# Antibody substitutions against a Deinococcus Roadblock/LC7 domain-containing protein

Target sequence: MVAAPPTPDRVRQQAQMFVAGLSVLPGVTAACAFDPQGEPLTTPDLLSAQVGTYLKFLLTAAQTLAPHLRTGLPLKAAQLEFQDRVLVVCPFEGGFAAVLVRDTPGASSVKAWMRSRMG

Starting Fv, with heavy (HC) and light (LC) chains each numbered sequentially: VH: QVQLVESGGGLVKPGGSLRLSCAASGFTFSASHMTWIRQAPGQGLEWVSYISFNSGIIYYADSVKGRFTISRDNAKNSLFLQMNSLRVEDTAVYYCARAATISTFDVWGQGTTVTVSS VL: DIQMTQSPSSLSASVGDRVTITCRASQSTSYDFNWYQQKPGKAPKLLIYADKSLYSGVPSRFSGSGSGTDFTLTISSLQPEDFATYYCQQMSDSGTWTFGQGTRLEIK

Predicted starting complex, target first:
């Protein structure tokens, strides 16, 4: 028995709860969830809405790259390390989350937290 | 339109109690962390208490610990501060605020005034 | 606990001036550093978050800089509406939120 896919309102509500949990983690500067088209599922007040569009293309490129690296899918996470911040991007059912953190230890904690919720 | 409105301030004698309320609108309150900050007359800002969206994380400033209780009712989009054993030094404007992350307060109410005087 | 010391406590400046306000934390923390603006009789508003990021709707003449324990708020060309008190703020690793004592900016 496969459960029915969640409604759009339920997906948005679940994304809101998920991002709220992320936003209390140490060192999180901003967090937002996006649908597969890069449209915000949560309020992007501390991240611009355009972040979802750019990250959709990043994730698409990573998926396209995987067979050329002879590696499996799905992508578990992407991490972009900037001079003074780290961006963590994690796909999930219904879209992806983007979490901006202060440093690499914070990014590792975010990825560990997200893995425990995706299991 | 995002809005926070405090109420419940007033004049009370030392040792008395007050309950402050903060009504939220224009955003998903049940997914938002909340805090109370106060400002004594002519003074700076002082953090009072913090509560996460699900009440799973609660903090108090040392100056109010044991006397004040923060709570929320997500069904009513409301934040509360129960203030017991009030002292003259608790006299202040009390603001509620939304915490965009644990460290950052992005939306503030206009405040409610508490005066503790004999 | 963390202590936050702002300098100066007050200043007067003319429209068009470059204004700098500093904040020193007693120790660094794992959490972001923020600046708030408060006009007389009004609630504070978030101005700068995450050390240097402008909050939505904040004019580009405002900027934040610094790291660790030393942080600076700069107004590149002071406007009459910038008359306000400015507060720095940070969260300690032990679960306390501390504001600086404030800097009152008066326009000549």

The effect of each substitution, like every structure described, was inferred from computational prediction rather than measured.

## LC S30→R

LC S30→R was predicted to be neutral. The serine's backbone hydrogen bond with target R102 gave way to packing on target P26 and a main-chain hydrogen bond with target G27. LC Y31 also lost its bond to R102, so gains and losses may have cancelled. The starting design remained the running best.

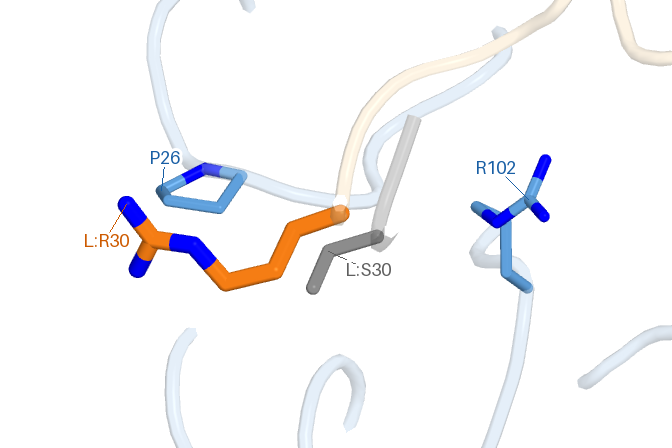
LC S30→R near target P26 and R102, with the old side chain gray, the new one orange and target residues blue. In every panel, a dashed line is a polar contact in that particular model; a bond that most other predictions lack is treated as absent in the text.

## HC H33→F

Computed binding fell sharply with HC H33→F. The histidine had packed on target A20 and V24 while hydrogen-bonding to target S23 and the A20 backbone. The mutant could not be placed reliably, probably because phenylalanine keeps a ring but lacks the nitrogens that make such bonds.

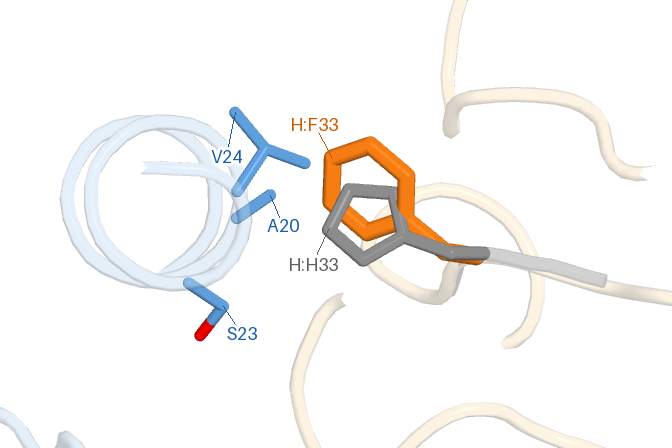
HC H33→F beside target A20, S23 and V24.

## HC A100→Y

HC A100→Y was expected to reduce affinity greatly. The alanine, in CDR-H3, had rested against target L46, and the tyrosine mutant had no dependable binding geometry. A space suited to a methyl group may have been too tight for a ring.

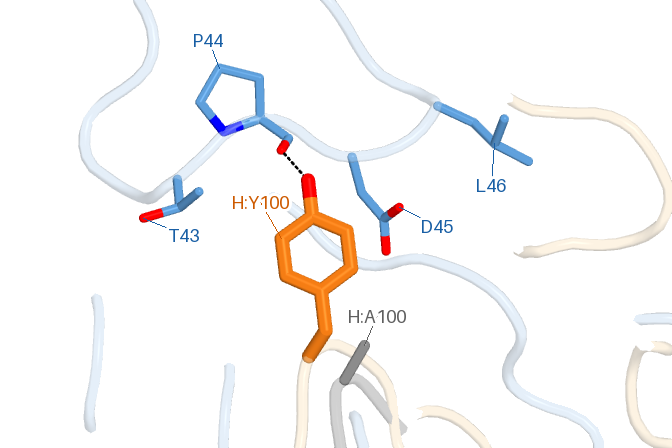
HC A100→Y and the target loop from T43 to L46.

## HC T28→H / HC S30→G / LC Y31→R / LC D32→E

Together, HC T28→H / HC S30→G / LC Y31→R / LC D32→E were predicted to be strongly deleterious. HC T28 had packed on target Q16, HC S30 had grazed target M17, and LC Y31 had lain against target P26. LC D32 had hydrogen-bonded to target T29 and formed salt bridges with target R85 and R102. The mutant's placement was uncertain, and no single substitution could be blamed.

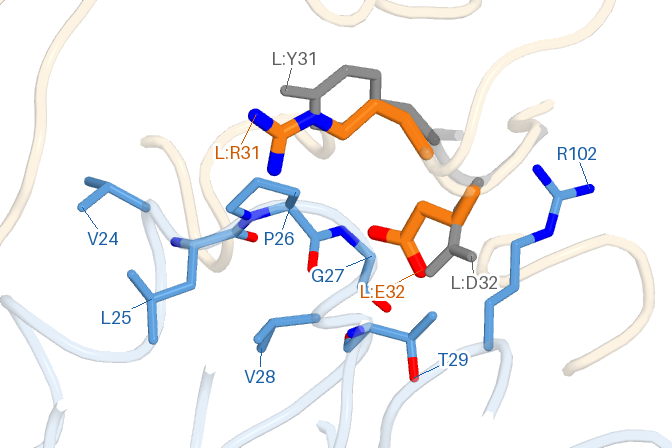
LC Y31→R / LC D32→E near target P26, T29 and R102.

## LC Y55→F

LC Y55→F left computed binding essentially unchanged. Both rings packed on target L46, suggesting that the hydroxyl contributed little. LC D51 lost its salt bridge with target R85, without evident cost. The running best kept its tyrosine.

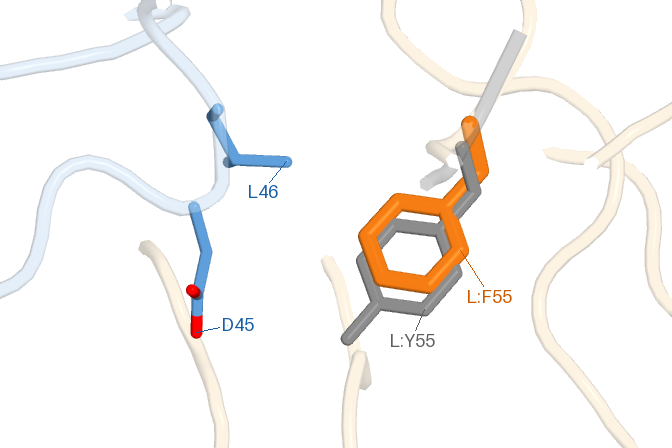
LC Y55→F beside target D45 and L46.

## LC D51→F

LC D51→F was predicted to weaken binding. The CDR-L2 aspartate had paired with target R85 and R102, whereas phenylalanine found no lasting partner. LC D32 also lost its hydrogen bond to target T29 and its packing on R102, and LC A50 its backbone bond to R85. Removing a negative charge beside two arginines probably loosened the whole patch.

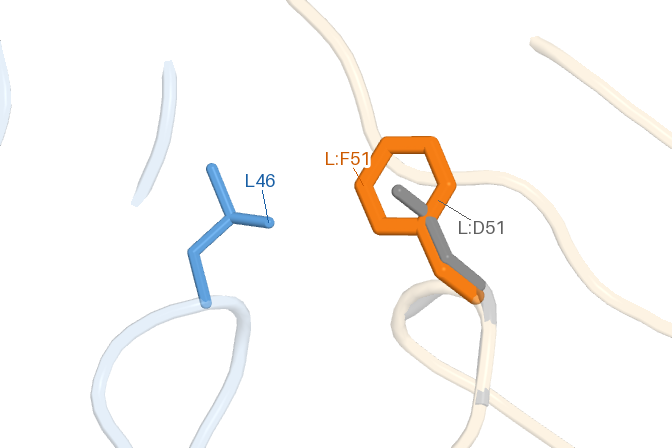
LC D51→F with target L46, the old binder superimposed on the new pose.

## HC F53→M / LC S30→Y / LC D32→W / LC D51→Q

A large drop in affinity was expected from HC F53→M / LC S30→Y / LC D32→W / LC D51→Q, and no credible complex emerged. The mutant replaced the ring that had packed on target M17 and A20, enlarged LC position 30 near target R102, and removed both carboxylates facing target R85 and R102. The loss of charge was a plausible cause, although these effects were not separated.

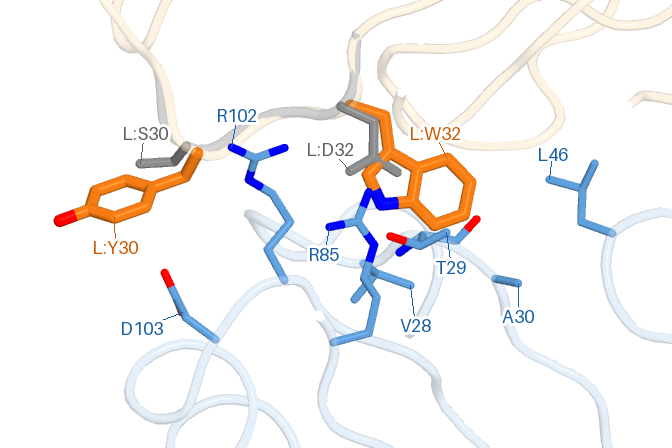
LC D32→W / LC S30→Y near target T29, R85 and R102, with the mutant superimposed on the earlier design's pose.

## HC S52→G

With HC S52→G, computed binding went down steeply and the binding mode became uncertain. The serine had made no persistent target contact, so the contacts did not explain this. Glycine may have made CDR-H2 too flexible to hold neighbouring HC F53 in place.

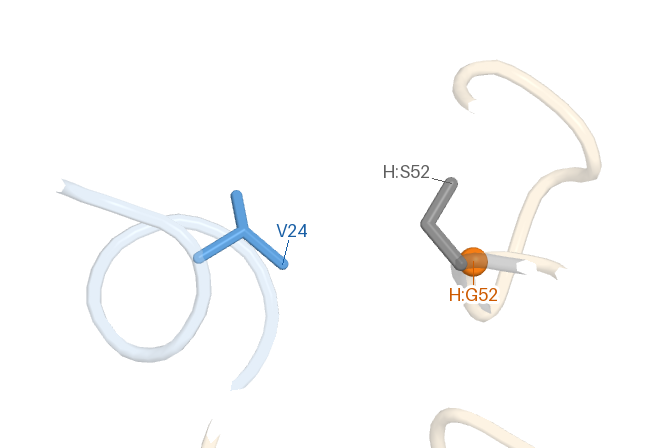
HC S52→G near target V24.

## LC T29→I

LC T29→I was predicted to be deleterious. The threonine had only brushed target R102, and the isoleucine made no consistent contact. However, LC D32 lost its hydrogen bond to target T29 and its packing on R102, suggesting that the larger, nonpolar side chain disturbed CDR-L1.

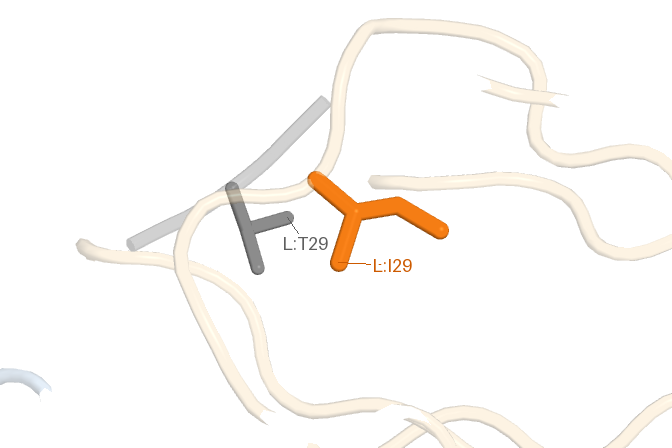
Close-up of LC T29→I, with no target residue near enough to be drawn.

## HC F53→L

HC F53→L was predicted to weaken binding severely. Phenylalanine had lain against target M17 and A20, while the leucine mutant found no reliable orientation. Hydrophobicity alone seemed insufficient, perhaps because this helical surface needed the reach and flat face of a ring. The starting design was still the running best.

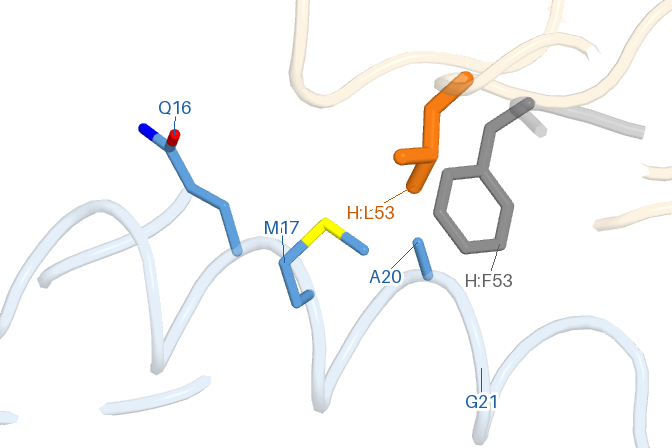
HC F53→L against target Q16, M17, A20 and G21.

## LC S53→Y

LC S53→Y was expected to enhance affinity. The CDR-L2 serine had made no stable contact, but tyrosine reached target T29, and HC F53 gained packing on target G21. The added buried surface apparently outweighed two lost links to target R102, the backbone bond from LC Y31 and the salt bridge from LC D51. This mutant became the running best.

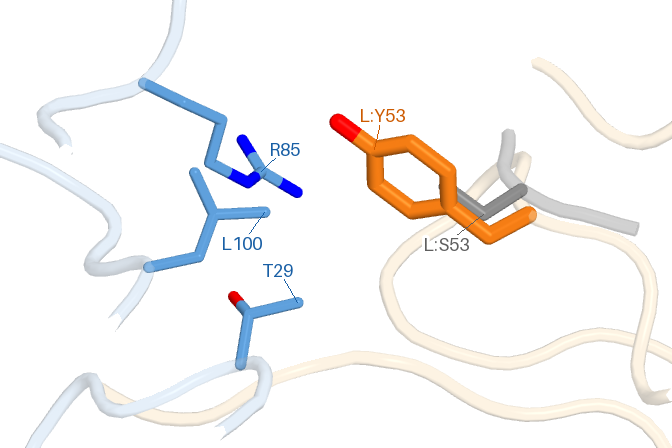
LC S53→Y near target T29, R85 and L100.

## LC D51→E

Computed binding went up again when LC D51→E was added. In the running best, the aspartate had paired only with target R85. Glutamate bridged both R85 and R102, and LC D32 also gained a salt bridge with R85. Unlike the earlier phenylalanine, it kept the charge, and its extra methylene probably supplied the reach to serve both arginines. It was carried forward with LC Y53.

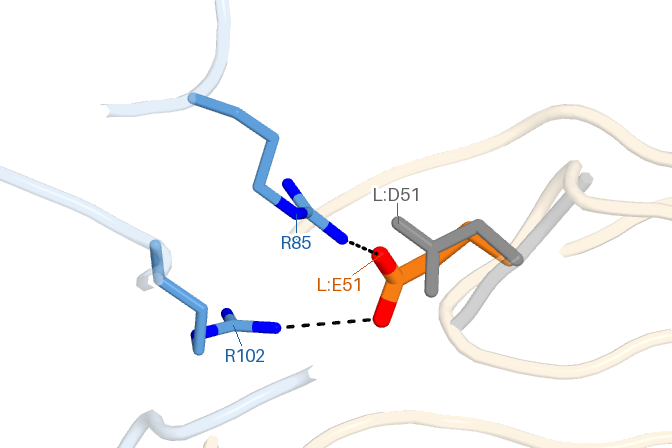
LC D51→E facing target R85 and R102.

## LC A50→I

LC A50→I was predicted to be highly deleterious and was not kept. The alanine had packed on target T29 and hydrogen-bonded through its backbone to target R85. The mutant gave no trustworthy arrangement, possibly because a branched side chain crowded this close approach.

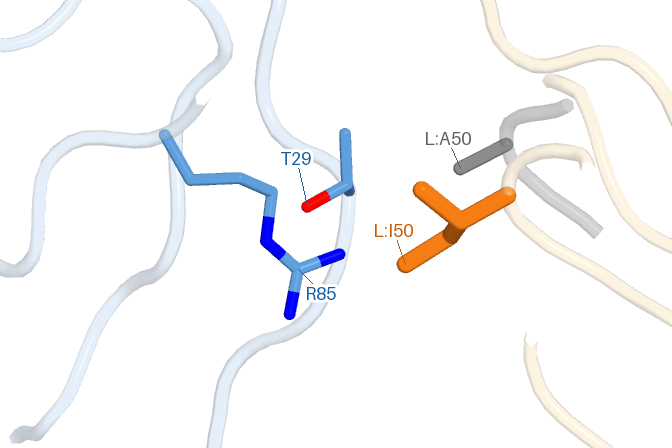
LC A50→I beside target T29 and R85.

## HC S30→D / HC D106→T / LC Y49→F / LC W97→Y

The combination HC S30→D / HC D106→T / LC Y49→F / LC W97→Y was predicted to strengthen binding, and it became the running best. HC D106 had sat close to the like charge of target D45. Threonine removed that pairing and packed on target L46, as HC T104 now did too.

At framework position LC 49, phenylalanine kept the packing on target T29 and L46 but gave up the hydrogen bond to the L46 backbone. LC Y53 lost contact with target T29 and lay against target R85. HC position 30 still only skimmed target M17, and neither residue at LC 97 engaged the target steadily. Relief of charge repulsion was a reasonable explanation, but no mutant isolated it.

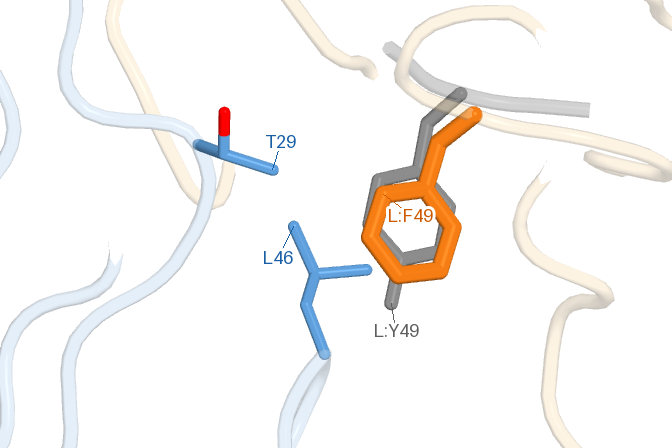
LC Y49→F beside target T29 and L46.

## The final design and the target's preferences

The best design overall carried HC S30→D / HC D106→T / LC Y49→F / LC D51→E / LC S53→Y / LC W97→Y. Its interface was confidently modelled, and its predicted binding was far stronger than at the start.

Final sequence: VH: QVQLVESGGGLVKPGGSLRLSCAASGFTFDASHMTWIRQAPGQGLEWVSYISFNSGIIYYADSVKGRFTISRDNAKNSLFLQMNSLRVEDTAVYYCARAATISTFTVWGQGTTVTVSS VL: DIQMTQSPSSLSASVGDRVTITCRASQSTSYDFNWYQQKPGKAPKLLIFAEKYLYSGVPSRFSGSGSGTDFTLTISSLQPEDFATYYCQQMSDSGTYTFGQGTRLEIK

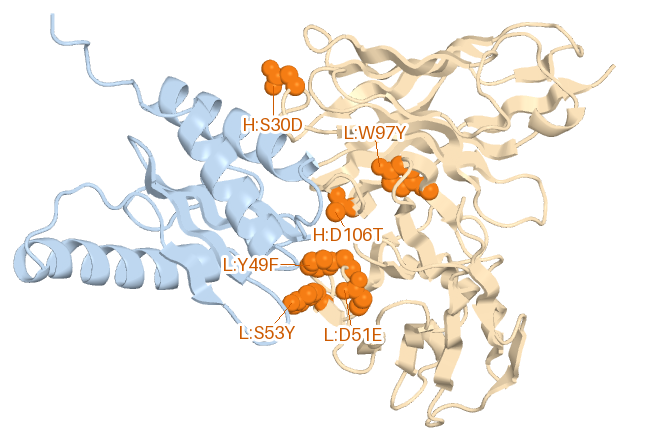
The final complex, with the target pale blue, the binder pale orange and the substituted side chains as orange spheres.

Along the target helix from Q16 to V24, the predictions favored hydrogen-bonding histidine at HC 33 and aromatic phenylalanine at HC 53. HC T28, A31, I57 and I102 supplied further packing there.

Facing target R85 and R102, they favored acidic side chains: LC D32 and, at LC 51, glutamate over aspartate. LC Y53 added aromatic packing nearby, and LC K52 paired with target D84.

Around target D45 and L46, the favored design combined the HC R98 salt bridge with uncharged packing from HC A100, T104 and T106 and rings at LC 49 and 55. Neither ring appeared to need a hydroxyl.

The predictions argued against bulk at HC A100 and LC A50, removing the charge at LC 51, and replacing HC H33 with phenylalanine or HC F53 with leucine. They also favored leaving HC S52 and LC T29 alone, although these made little or no direct contact with the target.